Reading a nanobody interface with a bacterial cupin

The starting design is a nanobody (VHH) that rests against the strands and neighbouring loops of a bacterial cupin type-2 domain-containing protein. All structures here are predicted, and the binding verdicts are computed from them rather than measured.

Target: MNLFDNVPTNLPSELVEVLAEGQSVRIERIVSTGHTTEPGTWYDQEQDEWVVVLKGEAKLSFDDGEPVTMKPGDHLLIPAHRRHRVEWTTKKEPTLWLAVFFEKVSGTFLAE

Starting design: EVQLVESGGGLVQAGGSLRLSCVASGITSKYGKLAWYRQPPGNERDWVATIHADNLMYADSVKGRFTVSRDNAKNTLYLQMNSLEPEDTATYYCWDSRHLIWGQGTLVTVSS

Predicted complex (target, then binder):
Amino acid sequence: MNLFDNVPTNLPSELVEVLAEGQSVRIERIVSTGHTTEPGTWYDQEQDEWVVVLKGEAKLSFDDGEPVTMKPGDHLLIPAHRRHRVEWTTKKEPTLWLAVFFEKVSGTFLAE
Amino acid sequence: EVQLVESGGGLVQAGGSLRLSCVASGITSKYGKLAWYRQPPGNERDWVATIHADNLMYADSVKGRFTVSRDNAKNTLYLQMNSLEPEDTATYYCWDSRHLIWGQGTLVTVSS
């Protein structure tokens, strides 16, 4: 199985495919084709999320910090309950994300 | 093969309530991204609500009145609609982002 295979286009909303899941972890393959997080909404989730852009380009916005533009190879750790949304994804090609959600660690995200 | 079948639509007076169901005929992940959309007569399909893992998101026009939920044992997505207004009149569709499929829709008519 190759993450770059079968990348659909012209989706009504982003594709979200669960590749693996356990009691405290899940891995998602996400495809955006110019999508943004639904207007007026924010993700606010119980688990930490590590995400990488494998193809395309995207911009993430946070309610408590500066937005982050992500290009292929860029990755980010989003601590549990840090509100975020996808502000923009490129329409030039699909944006392929790999996201790993896992249990919040006591003391939370303290690195850099 | 996965199919989505909506039900529960009908005619209701303003101020009333309805619960819509969307039954998937295949196995879905409990973390899958599922959504409700609606198409008012003569208009485009609009986003209503999304459930993605622990995230519940709602369009501003339905916040506080509509609740999305799922029963993973029954592979069923629900939309509880309270305090219905004539502007809620539409065909309601469910969307499964894993399988990239729409249901056939269920008509809701809210009379004043």

Numbering is sequential along each chain, not by an antibody scheme. The binder's CDR1 lies over target V18, E21 and R26 and reaches E14. CDR2 meets target E28 and the loop from T41 to E46, while CDR3 follows the target from P8 to E17. Framework W47 touches target E38 and T41, and framework W102 touches target P12. Each step alters the working design, the best so far, and is judged against it.

Step 1. Q: Binder K33 forms a salt bridge with target E14 and touches V16, while binder M57 rests on target T41 and Y43. Do K to H at position 33 and M to S at position 57 improve binding? A: No, predicted binding is worse, and the starting design stays. No reliable pose emerges. Losing the charge pair or the hydrophobic cover could be responsible.

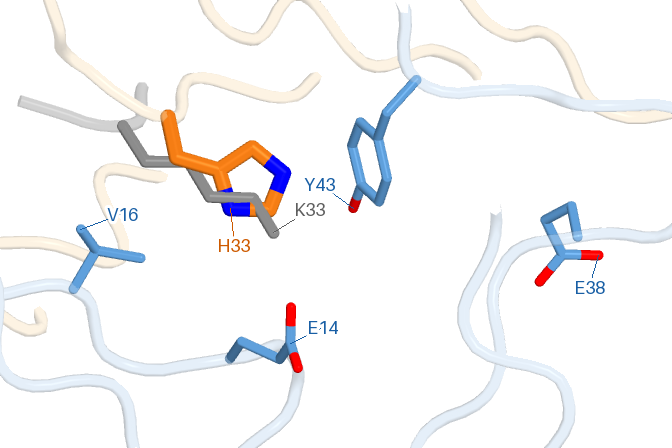
K to H at binder position 33 near target E14, V16, E38 and Y43, with the old side chain gray, the new one orange and target residues blue. The close-ups each come from a single predicted structure, whose polar contacts are dashed; some don't hold up in repeat predictions, and the text doesn't count them.

Step 2. Q: Binder R98 lies against target E17. Suppose R to H at position 98 is introduced: what happens to binding? A: It is predicted to improve greatly, and this becomes the working design. H98 keeps the E17 contact, adds V18 and hydrogen bonds to the backbone of target V16 and V18. Binder S97 also settles against target V16. The compact polar ring probably lets CDR3 fit closely along the strand.

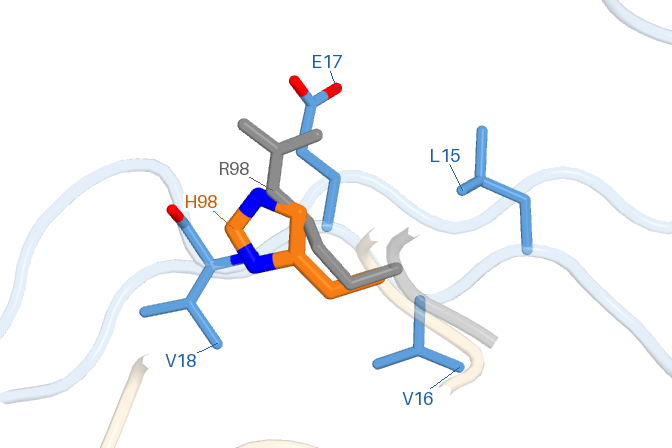
R to H at binder position 98, beside target L15 to V18.

Step 3. Q: Binder S97 touches target V16 and shares a backbone hydrogen bond with it. Does S to D at position 97 give a stronger binder, a weaker one or no change? A: A much weaker one, by prediction, so S97 stays. The model cannot place the variant with confidence. A carboxylate may be unwelcome beside the target's greasy V16 and acidic E14.

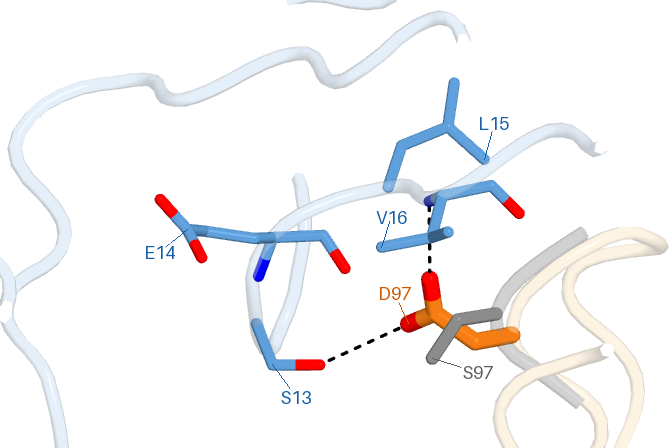
S to D at binder position 97, beside target S13 to V16.

Step 4. Q: Binder Y31 leans on target E21 and R26, and binder L100 on target P8, L11 and L15. What is the expected outcome of Y to A at position 31 with L to V at position 100? A: Probably diminished binding, so both are dropped. A31 only grazes the target, and V100 no longer reaches target P8. Binder G32 and W95 gain contacts, but S29 and H98 lose hydrogen bonds to target E21 and V18. Those losses may outweigh the gains.

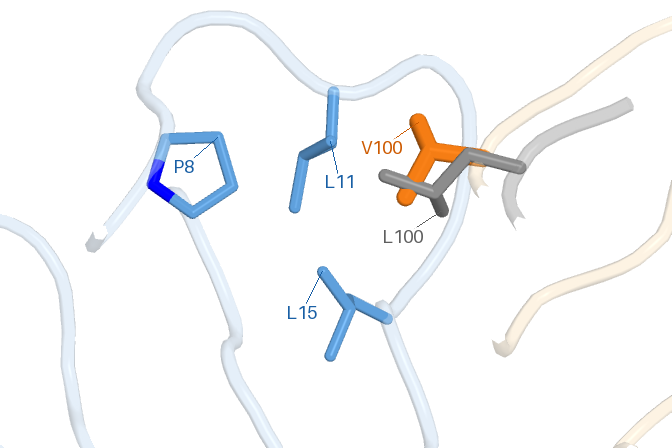
L to V at binder position 100, near target P8, L11 and L15.

Step 5. Q: Binder S29 hydrogen bonds to target E21, H52 to target E28 and Y43, and D54 to the backbone of target E46. What affinity change is expected from S to G at position 29, H to E at position 52 and D to N at position 54? A: A large predicted decrease, and none is kept. The pose is uncertain. Placing E52 near the target's acidic E28 is one plausible cause among the three.

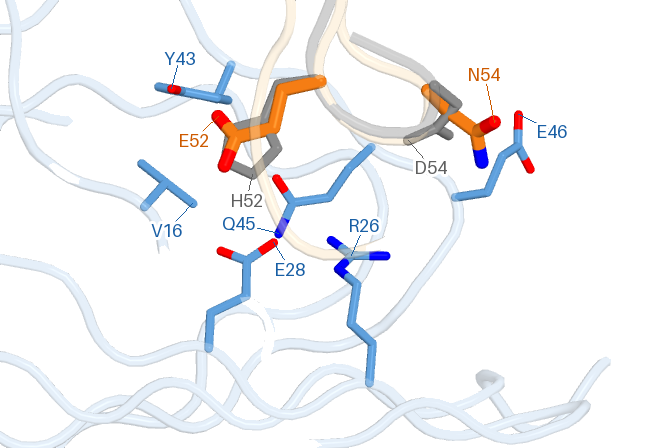
H to E at binder position 52 and D to N at position 54, overlaid on the working design's pose near target E28, Y43 and E46.

Step 6. Q: Binder Y31 contacts target E21 and R26, M57 contacts target T37, T41 and Y43, and S97 contacts target V16. Do Y to R at position 31, M to F at position 57 and S to H at position 97 affect binding? A: They seem to: predicted binding improves, and all three enter the working design. R31 forms a salt bridge with target E21 and a hydrogen bond to the G22 backbone, despite the nearby positive R26. F57 covers target T41, W42 and Y43. H97 keeps the V16 contacts and adds hydrogen bonds to target S13 and the E14 backbone, while binder K33 gains one to target Y43. Any of these gains could contribute.

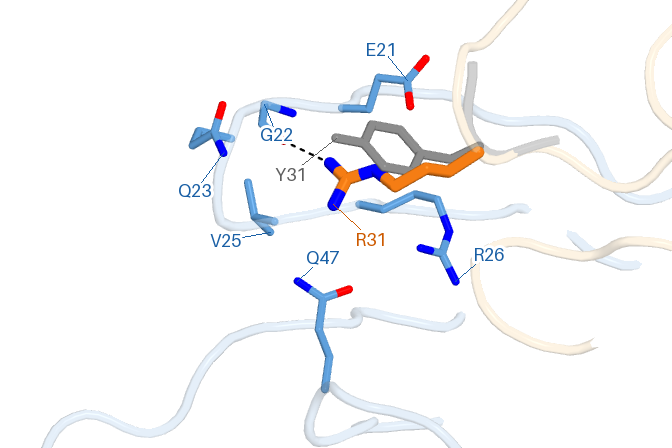
Y to R at binder position 31, near target E21, G22 and R26.

Step 7. Q: Binder F57 covers target T41, W42 and Y43. Does F to T at position 57 make the binder hold on better? A: No, predicted binding is far worse, so F57 stays. T57 reaches only target T41. This lone substitution suggests that the patch needs a large hydrophobic face against its two aromatic residues.

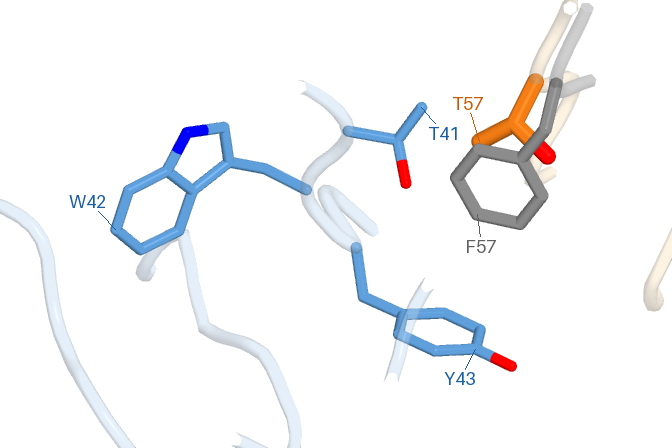
F to T at binder position 57, against target T41, W42 and Y43.

Step 8. Q: Binder R31 bonds to target E21 and G22, and F57 sits on target T41 to Y43. What would R to K at position 31 with F to Y at position 57 do to binding? A: It would probably weaken sharply, and neither is adopted. K31 scarcely meets target E21 or R26. Y57 touches only target Y43, which loses its hydrogen bonds to binder K33 and H52. Lysine may lack the necessary reach, or tyrosine's hydroxyl may disturb the packing.

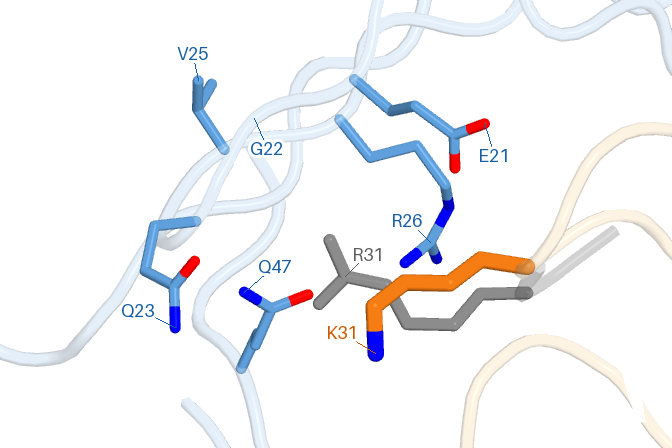
R to K at binder position 31, near target E21, G22 and R26.

Step 9. Q: Binder R31 pairs with target E21 but sits near the like-charged target R26. Is the variant with R to E at position 31 stronger, weaker or unchanged? A: Weaker in the prediction, so R31 remains. E31 keeps the backbone hydrogen bond to target E21 and forms a salt bridge with R26 instead. That apparently does not make up for losing the E21 salt bridge and the G22 bond.

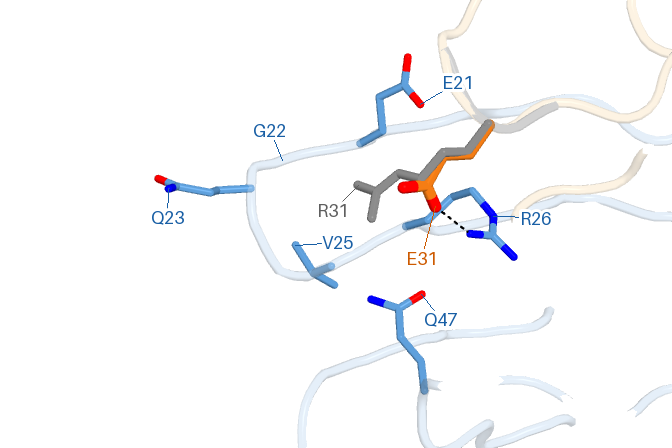
R to E at binder position 31, near target E21, G22 and R26.

Step 10. Q: Binder D54 hydrogen bonds to the backbone of target E46 despite their like charges, and F57 covers target T41 to Y43. What outcome is expected from D to R at position 54 with F to Y at position 57? A: Probably much diminished binding, and the working design stands. No dependable pose shows whether R54 pairs with target E46. Y57 also appears in step 8, so the charge reversal cannot take the blame alone.

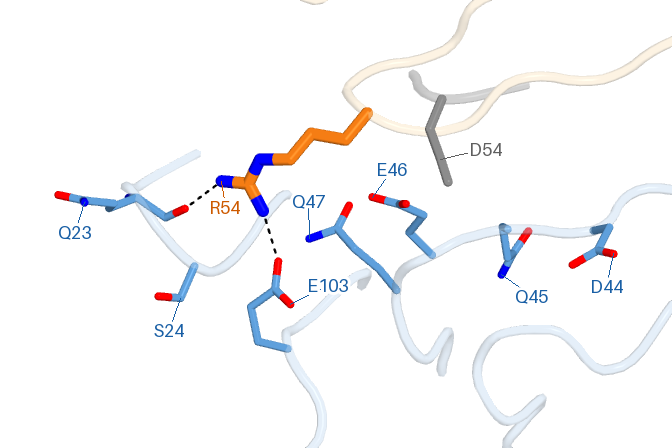
D to R at binder position 54, near target D44 to Q47.

Step 11. Q: Binder D54 bonds to the backbone of target E46, and H98 touches target E17 and bonds to the V18 backbone. How should affinity change with D to T at position 54 and H to Y at position 98? A: A steep decrease is predicted, so both are discarded. T54 only brushes target E46, Y98 retains just E17, and binder K33 loses its bond to target Y43. The missing hydrogen bonds probably account for the drop.

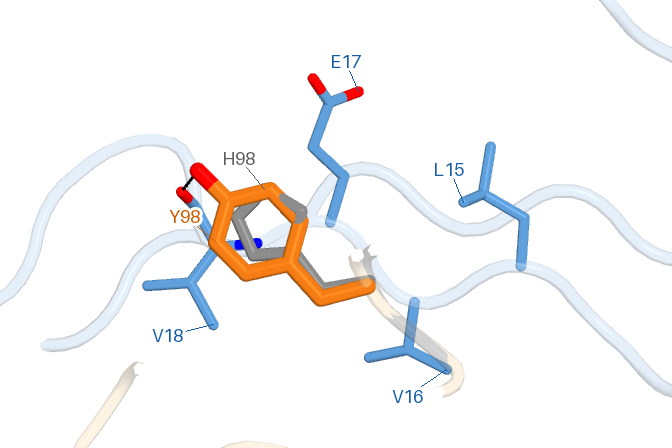
H to Y at binder position 98, beside target L15 to V18.

Step 12. Q: Binder H99 has no consistent target contact, and L100 rests on target L11 and L15. Do H to R at position 99 and L to A at position 100 affect binding? A: They appear to: modelled binding improves, and both join the working design. R99 grazes target L15, and A100 makes only faint contact with L11 and L15. Binder W47 gains target P39, while binder W95 trades its hydrogen bond to target S13 for packing. These contacts do not clearly explain the gain.

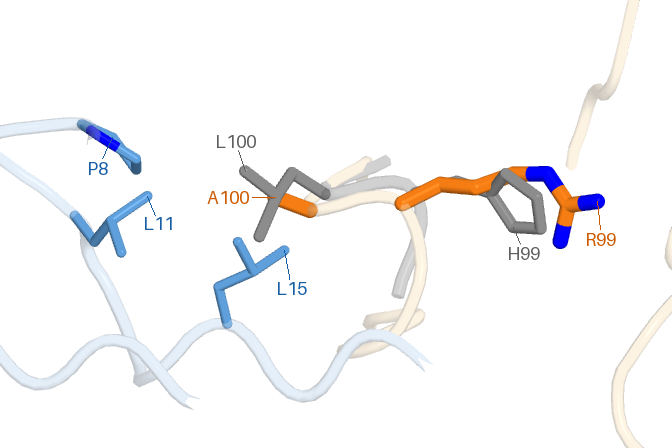
H to R at binder position 99 and L to A at position 100, near target P8, L11 and L15.

Step 13. Q: Binder R31 now touches target R26 and bonds through its backbone to E21, while binder D54 and H98 bond to the backbone of target E46 and V18 respectively. Do R to Y at position 31, D to S at position 54 and H to Y at position 98 help? A: No, computed binding is far worse, and none carries forward. Y31 lies on target E21 and R26, Y98 lies on E17 and V18, and S54 hardly reaches D44. All three positions lose their hydrogen bonds, as does binder K30, and packing seems a poor replacement.

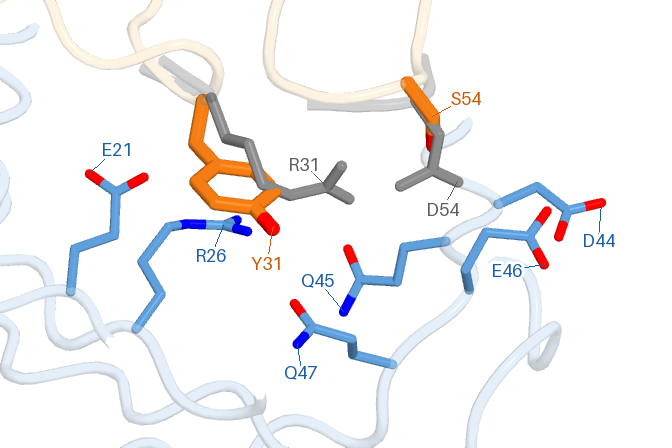
R to Y at binder position 31 and D to S at position 54, near target E21, R26, D44 and E46.

Step 14. Q: Binder R31 meets target E21 and R26, and A100 lightly touches target L11 and L15. Suppose R to F at position 31 and A to L at position 100 are introduced: what follows? A: Binding would probably weaken greatly, so both are set aside. F31 rests on target E21 and R26 without the hydrogen bond, and L100 contacts L15. Binder W95 regains its bond to target S13, but K33 and T50 lose their links to target E38, and W47 leaves P39. These distant losses suggest that the binder shifts.

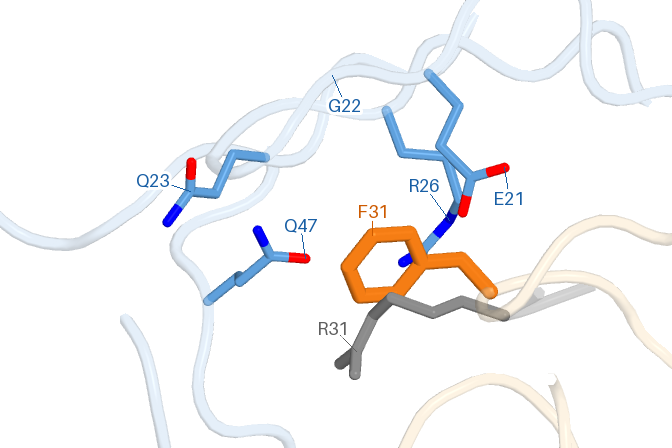
R to F at binder position 31, near target E21, G22 and R26.

Step 15. Q: Binder H52 hydrogen bonds to target E28 and Y43, while N55 touches target Y43 and bonds to the D44 backbone. Do H to E at position 52 and N to S at position 55 give a stronger, weaker or unchanged binder? A: A far weaker one is predicted, and the working design holds. As in step 5, a variant carrying E52 has no convincing pose. Repulsion from target E28 would fit both cases, though S55 may also matter.

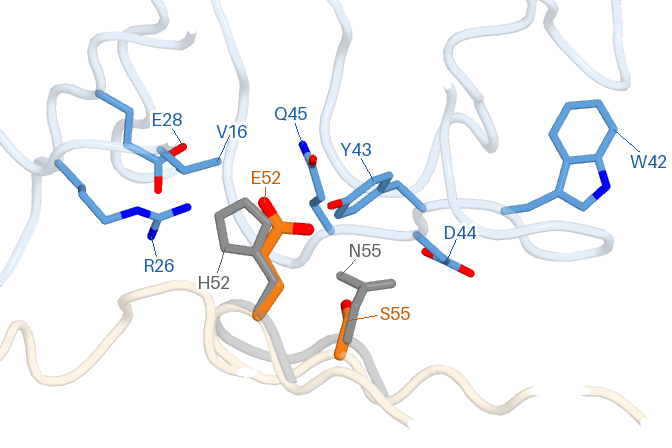
H to E at binder position 52 and N to S at position 55, overlaid on the working design's pose near target E28, Y43 and D44.

Step 16. Q: Binder N55 contacts target Y43 and D44, and binder Y58 just grazes target T41. What is the expected result of N to P at position 55 with Y to L at position 58? A: Probably greatly diminished binding, so neither is kept. The placement is unreliable. Proline cannot donate a hydrogen bond and may distort CDR2, but its effect is not separated from that of L58.

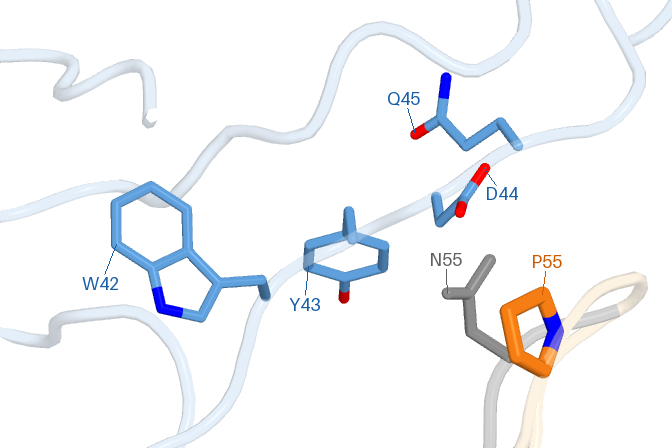
N to P at binder position 55, overlaid on the working design's pose near target W42 to Q45.

Step 17. Q: Binder R31 contacts target E21 and R26, and H52 bonds to target E28 and Y43. What affinity change is expected from R to H at position 31 with H to Q at position 52? A: A large computed decrease, leaving the working design unchanged. Again no trustworthy pose appears. Both replacements can hydrogen bond, so side-chain shape may matter as well as polarity at one or both sites.

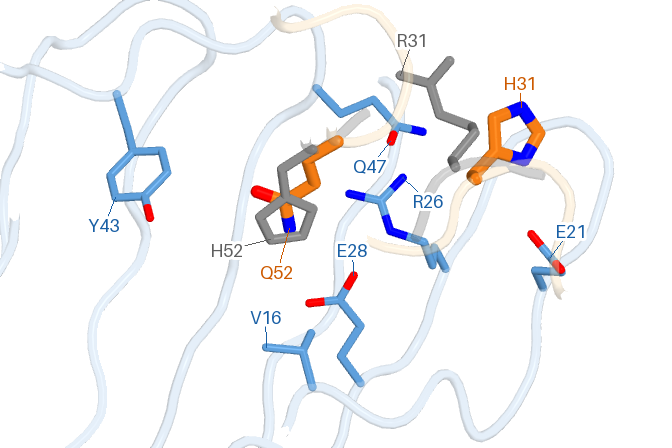
R to H at binder position 31 and H to Q at position 52, near target E21, R26, E28 and Y43.

The best design overall comes from step 12 and carries R31, F57, H97, H98, R99 and A100. Its interface is modelled with confidence, and it is predicted to bind far better than the starting design.

Final design: EVQLVESGGGLVQAGGSLRLSCVASGITSKRGKLAWYRQPPGNERDWVATIHADNLFYADSVKGRFTVSRDNAKNTLYLQMNSLEPEDTATYYCWDHHRAIWGQGTLVTVSS

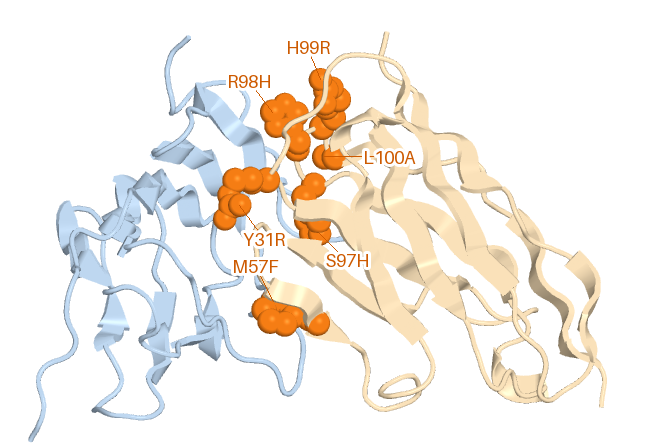
The final complex, with the target pale blue, the binder pale orange and side chains that differ from the start shown as orange spheres.

For this target, the predictions favor a binder that combines hydrogen bonds to exposed backbone with aromatic packing. Lone substitutions give the clearest support: histidine at binder position 98 along target E17 and V18, phenylalanine at 57 over target T41 to Y43, and arginine rather than glutamate at 31 near target E21.

The favored design also has H97 along target E14 to V16, K33 between the target's acidic E14 and E38, and H52 bridging target E28 and Y43. Binder D54 and N55 hold the backbone of target E46 and D44, while binder W47, W95 and W102 cover target P39 and P12. R99 and A100 are favored as a pair, although neither makes much contact.

The predictions argue against aspartate at binder position 97 and threonine at 57. Less certainly, because other substitutions accompany them, they disfavor glutamate at 52, tyrosine at 57 or 98, and replacing D54 or N55. Even substitutions that look conservative or promise a charge pair deserve caution where they could cost an existing hydrogen bond.